# A minibinder against ribose-5-phosphate isomerase B

Target, ribose-5-phosphate isomerase B: MKIAIGSDHAGFKYKEQIIAHLKELGHEVKDCGTYSLDSTDYPLWIIPTAEAVARGECERGIVLGGSGNGEAMAANKVKGVRCALCWSDETAQLSRQHNNSNVLSIGERMISIEIALRIVDIWLTTEFEGGRHVNRIAELDRYEAGQPMQ

Starting binder: SLLGRGQTRVRVVERAVRSINNELSLLSYAKIAKKNAKKMVRKLKRHLHRYGRSGSISSSTARQMHSAIRRLKRGIRQLRRKIRRIRRAHH

A model of the two together, with the target as the first chain:
Amino acid sequence: MKIAIGSDHAGFKYKEQIIAHLKELGHEVKDCGTYSLDSTDYPLWIIPTAEAVARGECERGIVLGGSGNGEAMAANKVKGVRCALCWSDETAQLSRQHNNSNVLSIGERMISIEIALRIVDIWLTTEFEGGRHVNRIAELDRYEAGQPMQ
Amino acid sequence: SLLGRGQTRVRVVERAVRSINNELSLLSYAKIAKKNAKKMVRKLKRHLHRYGRSGSISSSTARQMHSAIRRLKRGIRQLRRKIRRIRRAHH
């Protein structure tokens, strides 16, 4: 699949390692930056990553920073994006099964590279369960469109 | 594509088999990778049953799907054994 990826400087090293991992798995990668360890503001790179997902250019997105919190907040400002911060195998699985997340946020300072790569594997290979979760997501979509949630 | 998704699942499962040791922290990953591989096997089998006999998919594609099924099944067996070892070591 085609995957957008972006980070600030704090997530840059993991971003580069995750790009290599995704290519090894046979994915196409759109690298939205940053491109160095030079200090930078995360919205400059996370917003374009999330937009690539929202407009359908990429099926999924991955965003990285120090804790991943700011990146998740930034990605979730983009209409059509459901960004999940994940730090464990279970959070990666549930964000797909229950929440149909289309953008994944990872904090480089919070987890090891080994955990991050497991999260990527789980997140890209776990399917949305549908069922009761469909209506809950639709409520978010309606709110986002300026409509009554129900 | 379904074949492309199956081939990606093969790569993930085979990597998981190589990387999973007896540490308890890997139990959830092993279980999830196994579950996802089993779902992919069912999808590939269902697709081959529905469309393989009619010639709706090429013989080359069908052979690649059968190959993916065999490799996924092997990986599922290997992950099941690793899960059992982890549980024994920490139960």

Every structure and binding effect described here was computed rather than measured.

## Helix 2 beside the target's D89 to Q97

The first mutant, K35H, replaced a binder lysine that grazed the target's Q93 and Q97. With histidine introduced, the predicted verdict for binding was improvement, and this became the working design. H35 only brushed Q97. Elsewhere, binder K39 gained a salt bridge to target E127, while binder Y29 lost its hydrogen bonds to target D89 and D121. These mixed changes did not readily explain the gain.

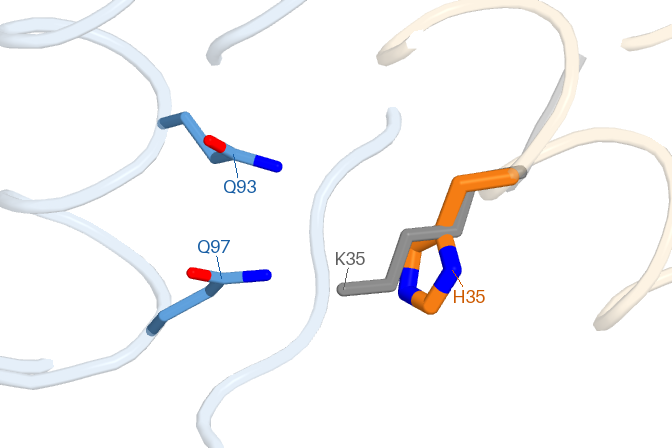
K35H beside target Q93 and Q97, with the old side chain gray, the new one orange and target residues blue. In every panel, a dashed line is a polar contact in that particular model; the description keeps to bonds found in a majority of the models.

Binder S28, also on helix 2, now hydrogen-bonded to target E90. When it came to S28K, predicted binding got far worse, and serine stayed. The mutant could not be placed reliably on the target, leaving the cause unclear. Nearby acidic residues were evidently no guarantee that lysine would suit the site.

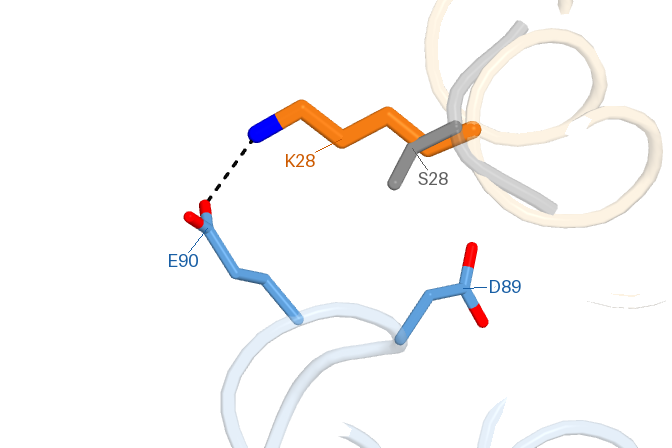
S28K with target D89 and E90.

## Both helices around the target's T125

R9K shortened a helix 1 arginine that lay against target T125 and hydrogen-bonded to its backbone. The computed effect on binding, judged against the working design, was a large reduction, and the substitution was dropped. No dependable bound arrangement emerged. Lysine may have kept the cost of holding a charge at the interface without reproducing arginine's hydrogen-bonding geometry.

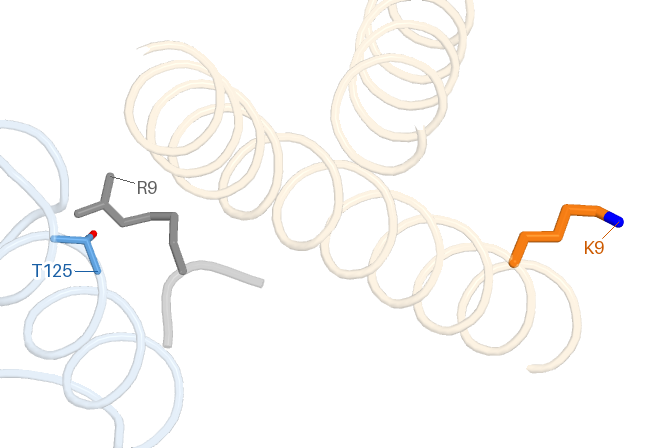
R9K laid onto the earlier design's pose, beside target T125.

R9V exchanged the same arginine, with its backbone bond to target T125, for a small branched side chain. With valine in place, the predicted verdict was a large improvement, and it was carried forward. V9 still rested on T125. Binder T8 gained packing and a hydrogen bond with target H27, and binder Y29 recovered its backbone bond to target D89, although binder S28 let go of target E90. A compact, uncharged group probably suited threonine's methyl group better than either long cation did.

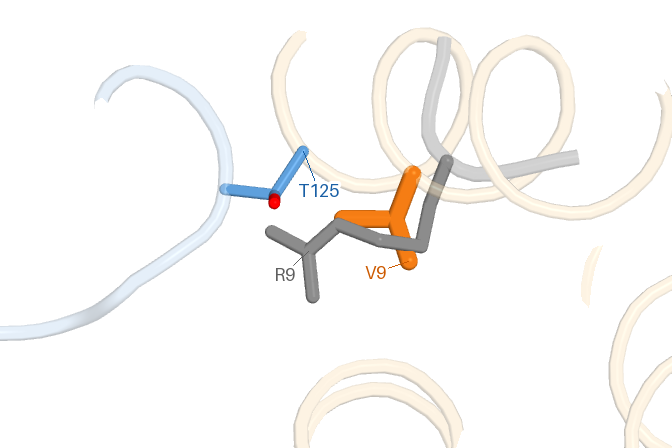
R9V beside target T125.

On helix 2, A33 had no lasting contact with the target. For A33L, modelled binding got better, and leucine joined the working design. L33 just reached target D121 and T125. Binder R5 and M40 settled against target E127, and binder N36 against target T126. Binder T8 lost its hydrogen bond to target H27, and binder R15 left target H21. Since leucine's own contacts were light, it may have helped by adjusting how the helices sat.

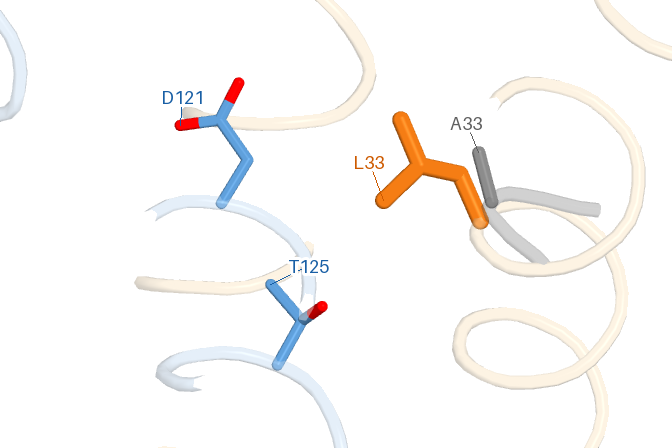
A33L with target D121 and T125.

## Along helix 1

E14L removed the charge from a binder position that made no steady contact with the target. Its predicted effect, relative to the working design, was neutral, so glutamate remained. Leucine did not engage the target either, which probably explained the indifference to such different chemistry.

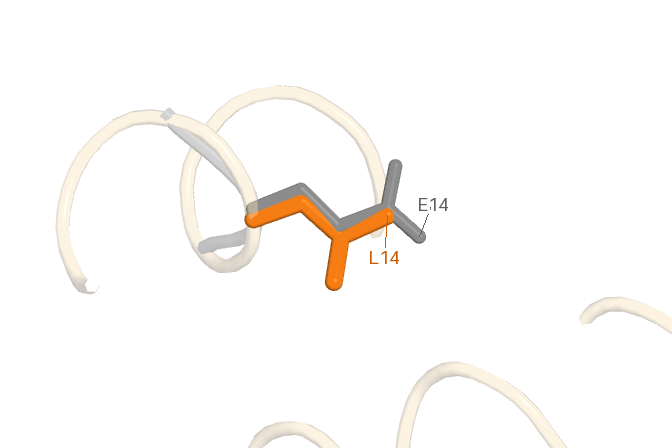
E14L, with no target residue close enough to be drawn.

R11M altered a binder arginine that leaned on target L25. With methionine introduced, the computed verdict was essentially no change, and arginine was retained. M11 leaned on L25 too, and binder R15 picked up contact with target E24. The leucine seemed to need only a stretch of nonpolar side chain, which both residues could offer.

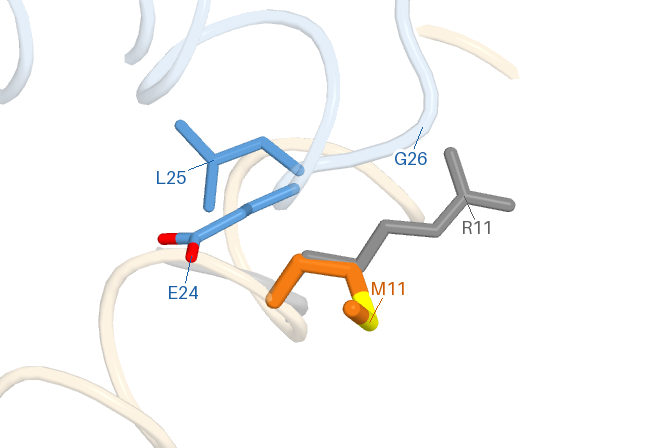
R11M near target E24, L25 and G26.

## Helix 2 and the target's T125 to E129

Binder N36 nestled against target T125 and T126 and hydrogen-bonded to both. When it came to N36K, predicted binding got far worse, and asparagine stayed. K36 contacted target I122 and both threonines, keeping the hydrogen bond to T126 but losing that to T125. Binder R5 and M40 also lost their packing against target E127, and binder S28 its bond to target D89. A short amide, able to donate and accept hydrogen bonds, probably fitted the threonines in a way that a long, donor-only lysine could not.

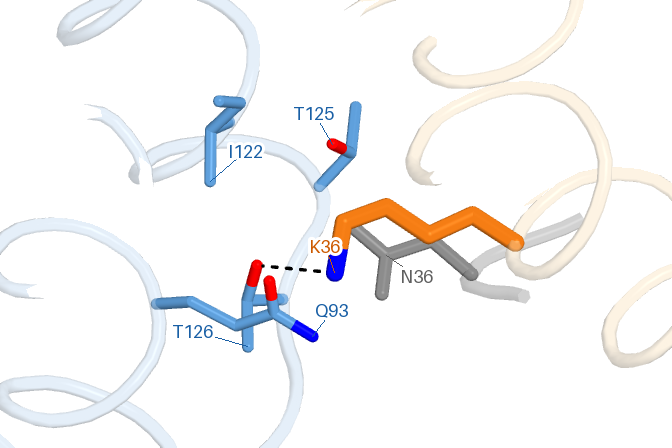
N36K among target Q93, I122, T125 and T126.

K39R enlarged a binder lysine that by now only skimmed target E129. Judged against the working design, the modelled effect was neutral, and it was not kept. R39 lightly touched target E127 and E129, apparently too loosely for the complementary charges to add anything.

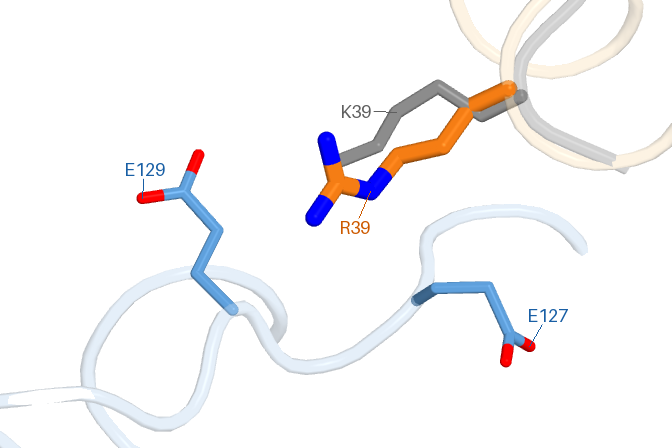
K39R near target E127 and E129.

## Helix 2 across the target's helices

S28N replaced the binder serine, which at this stage hydrogen-bonded to target D89. With asparagine there, the predicted verdict was no real change, and serine was retained. N28 merely grazed D89, suggesting that the serine's hydrogen bond was dispensable.

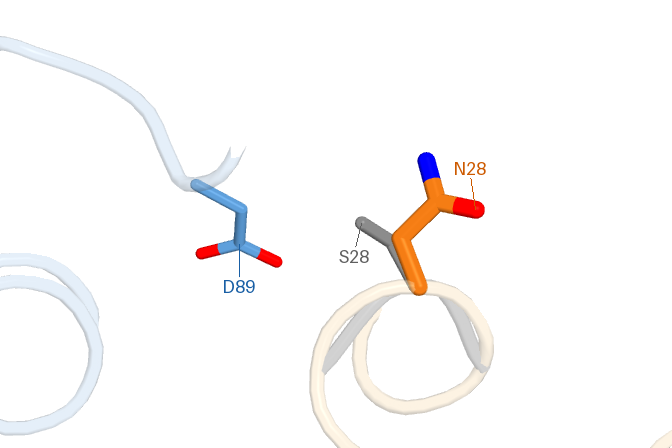
S28N beside target D89.

Binder L33 sat in light contact with target D121 and T125. In the case of L33R, computed binding got far worse, so leucine stayed. The complex was too uncertain for contacts to be read. Since alanine was tolerated and leucine preferred, the position may have had room for a moderate nonpolar group but not for a long charged one, even with D121 nearby.

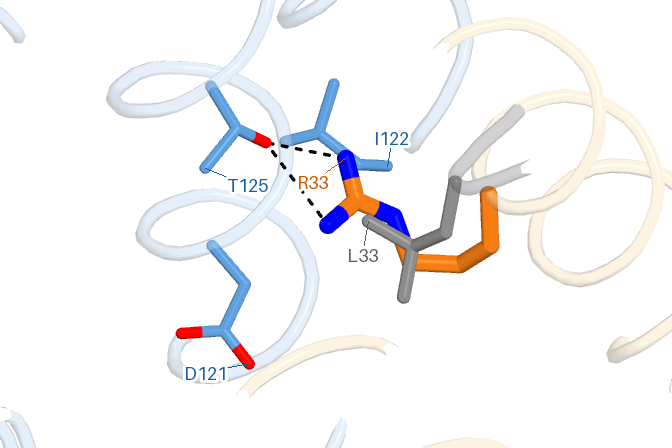
L33R with target D121, I122 and T125.

S28R put arginine in place of the binder serine bonded to target D89. The predicted effect on binding was neutral, and the working design was unchanged. R28 lay along target D89 and E90, perhaps making up for the lost hydrogen bond. Neither size nor positive charge alone could therefore explain the earlier lysine result, although that mutant had been made before V9 and L33 were present.

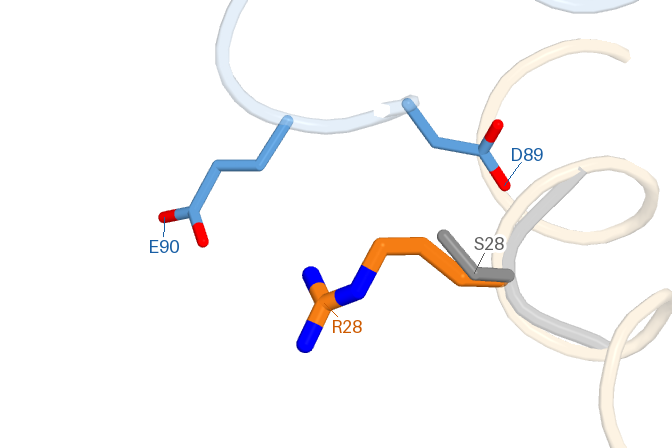
S28R with target D89 and E90.

H35F changed the binder histidine that brushed target Q93 and Q97. With phenylalanine introduced, the modelled verdict was about the same binding, and histidine remained. F35 brushed the same glutamines, so histidine's ring nitrogens seemed unimportant here.

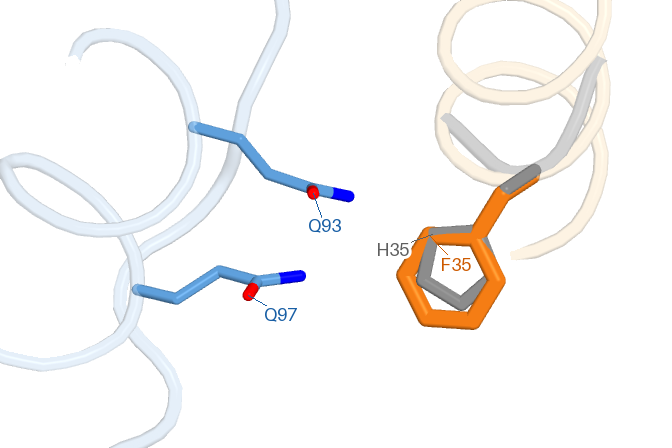
H35F beside target Q93 and Q97.

## Around the target's T126 and E127

On helix 2, binder K43 lay against target E127 and formed a salt bridge with it. As for K43H, predicted binding stayed about where it was, and lysine was kept. H43 held E127 through packing and a hydrogen bond. Binder R5 and M40 lost their contacts with that glutamate, but binder K39 gained a salt bridge to it, which may have compensated.

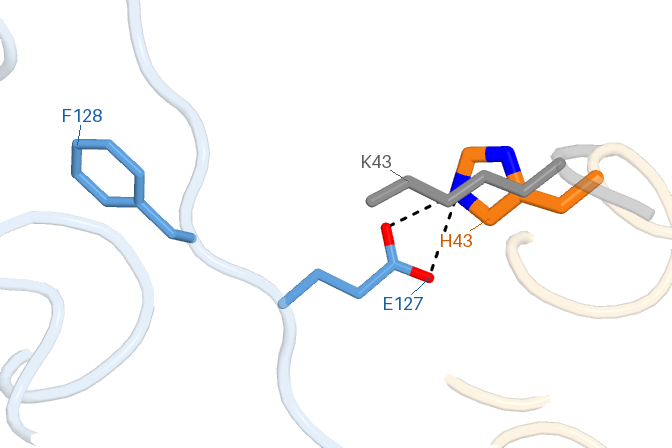
K43H near target E127 and F128.

R5K altered the helix 1 arginine that also rested on target E127 and paired with its charge. Compared with the working design, the computed effect was neutral, and arginine stayed. K5 kept the salt bridge without the packing, and binder M40 and K43 lost their packing against E127 too. Charge pairing may have mattered more here than a snug fit.

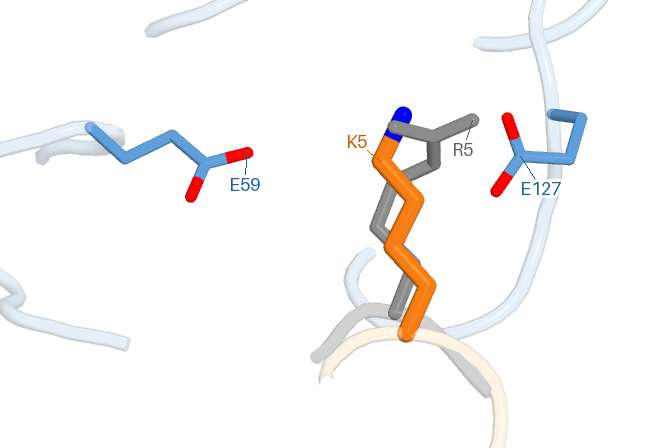
R5K with target E59 and E127.

K39V removed the binder lysine that skimmed target E129. With valine introduced, the predicted verdict was no appreciable change, and it was not carried forward. V39 met target E127, and binder R15 regained contact with target H21. With lysine, arginine and valine all faring alike, position 39 appeared to contribute little.

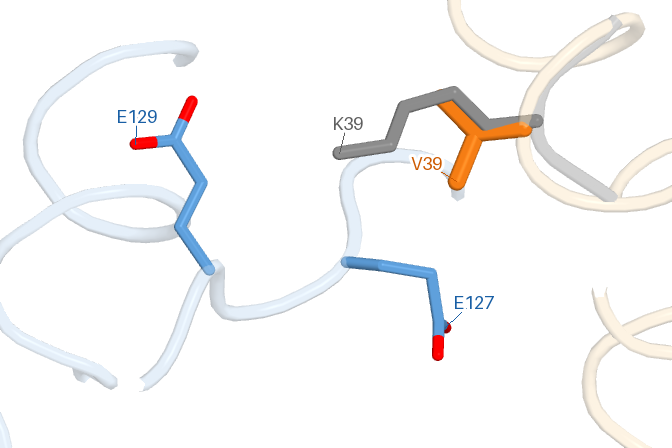
K39V near target E127 and E129.

N36F put an aromatic ring in place of the binder amide bonded to target T125 and T126. Here, modelled binding got far worse, and asparagine was retained. F36 lay against target Q93, Q97 and T126 without hydrogen bonds. Binder R5 and M40 lost their packing against target E127, while binder R15 touched target H21. As with lysine, added bulk apparently could not replace the amide's bonding to both threonines.

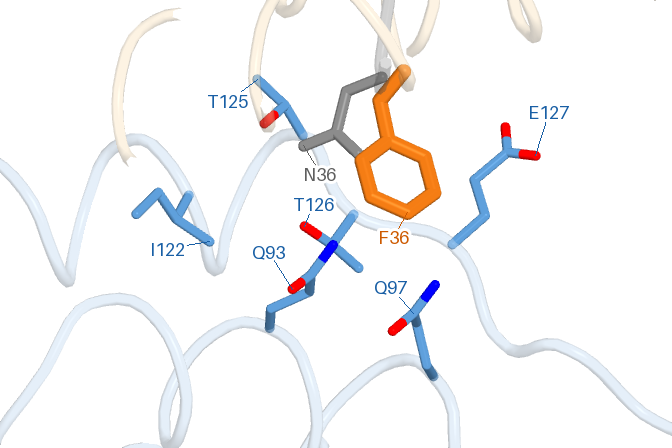
N36F among target Q93, Q97, I122, T125, T126 and E127.

## The interface as a whole

The best design overall was R9V+A33L+K35H, predicted to bind far better than the start, with a confidently modelled interface.

Its sequence: SLLGRGQTVVRVVERAVRSINNELSLLSYAKILKHNAKKMVRKLKRHLHRYGRSGSISSSTARQMHSAIRRLKRGIRQLRRKIRRIRRAHH

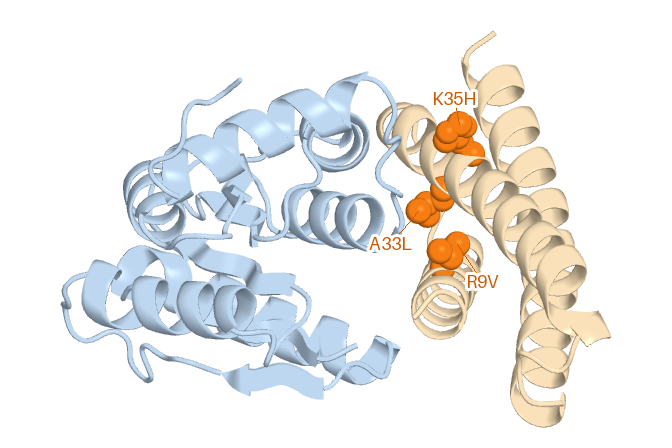
The final complex, with the target pale blue, the binder pale orange and side chains that differ from the start as orange spheres.

The predictions favored a binder gathered around target T125, with a compact nonpolar residue at binder position 9, leucine at 33, and asparagine at 36 bonding to target T125 and T126. Binder Y29 and I32 extended the interface across target D89, Q93, R118, D121 and I122, while binder T8 and V12 reached target H27 and L25, respectively. Those binder positions were never varied, so their importance was inferred from contacts alone.

Toward the edges, the predictions were more permissive. Either histidine or phenylalanine served at binder position 35, and either arginine or methionine at 11. Target E127 kept a positively charged partner through the changes at binder positions 5, 39 and 43, and which one supplied it seemed to matter little. The predictions argued against lysine at binder position 9, arginine at 33, lysine or phenylalanine at 36, and, for unexplained reasons, lysine at 28. Despite the acidic residues lining this site, they favored nonpolar packing and a short neutral amide near its center, with positive charge left to the rim.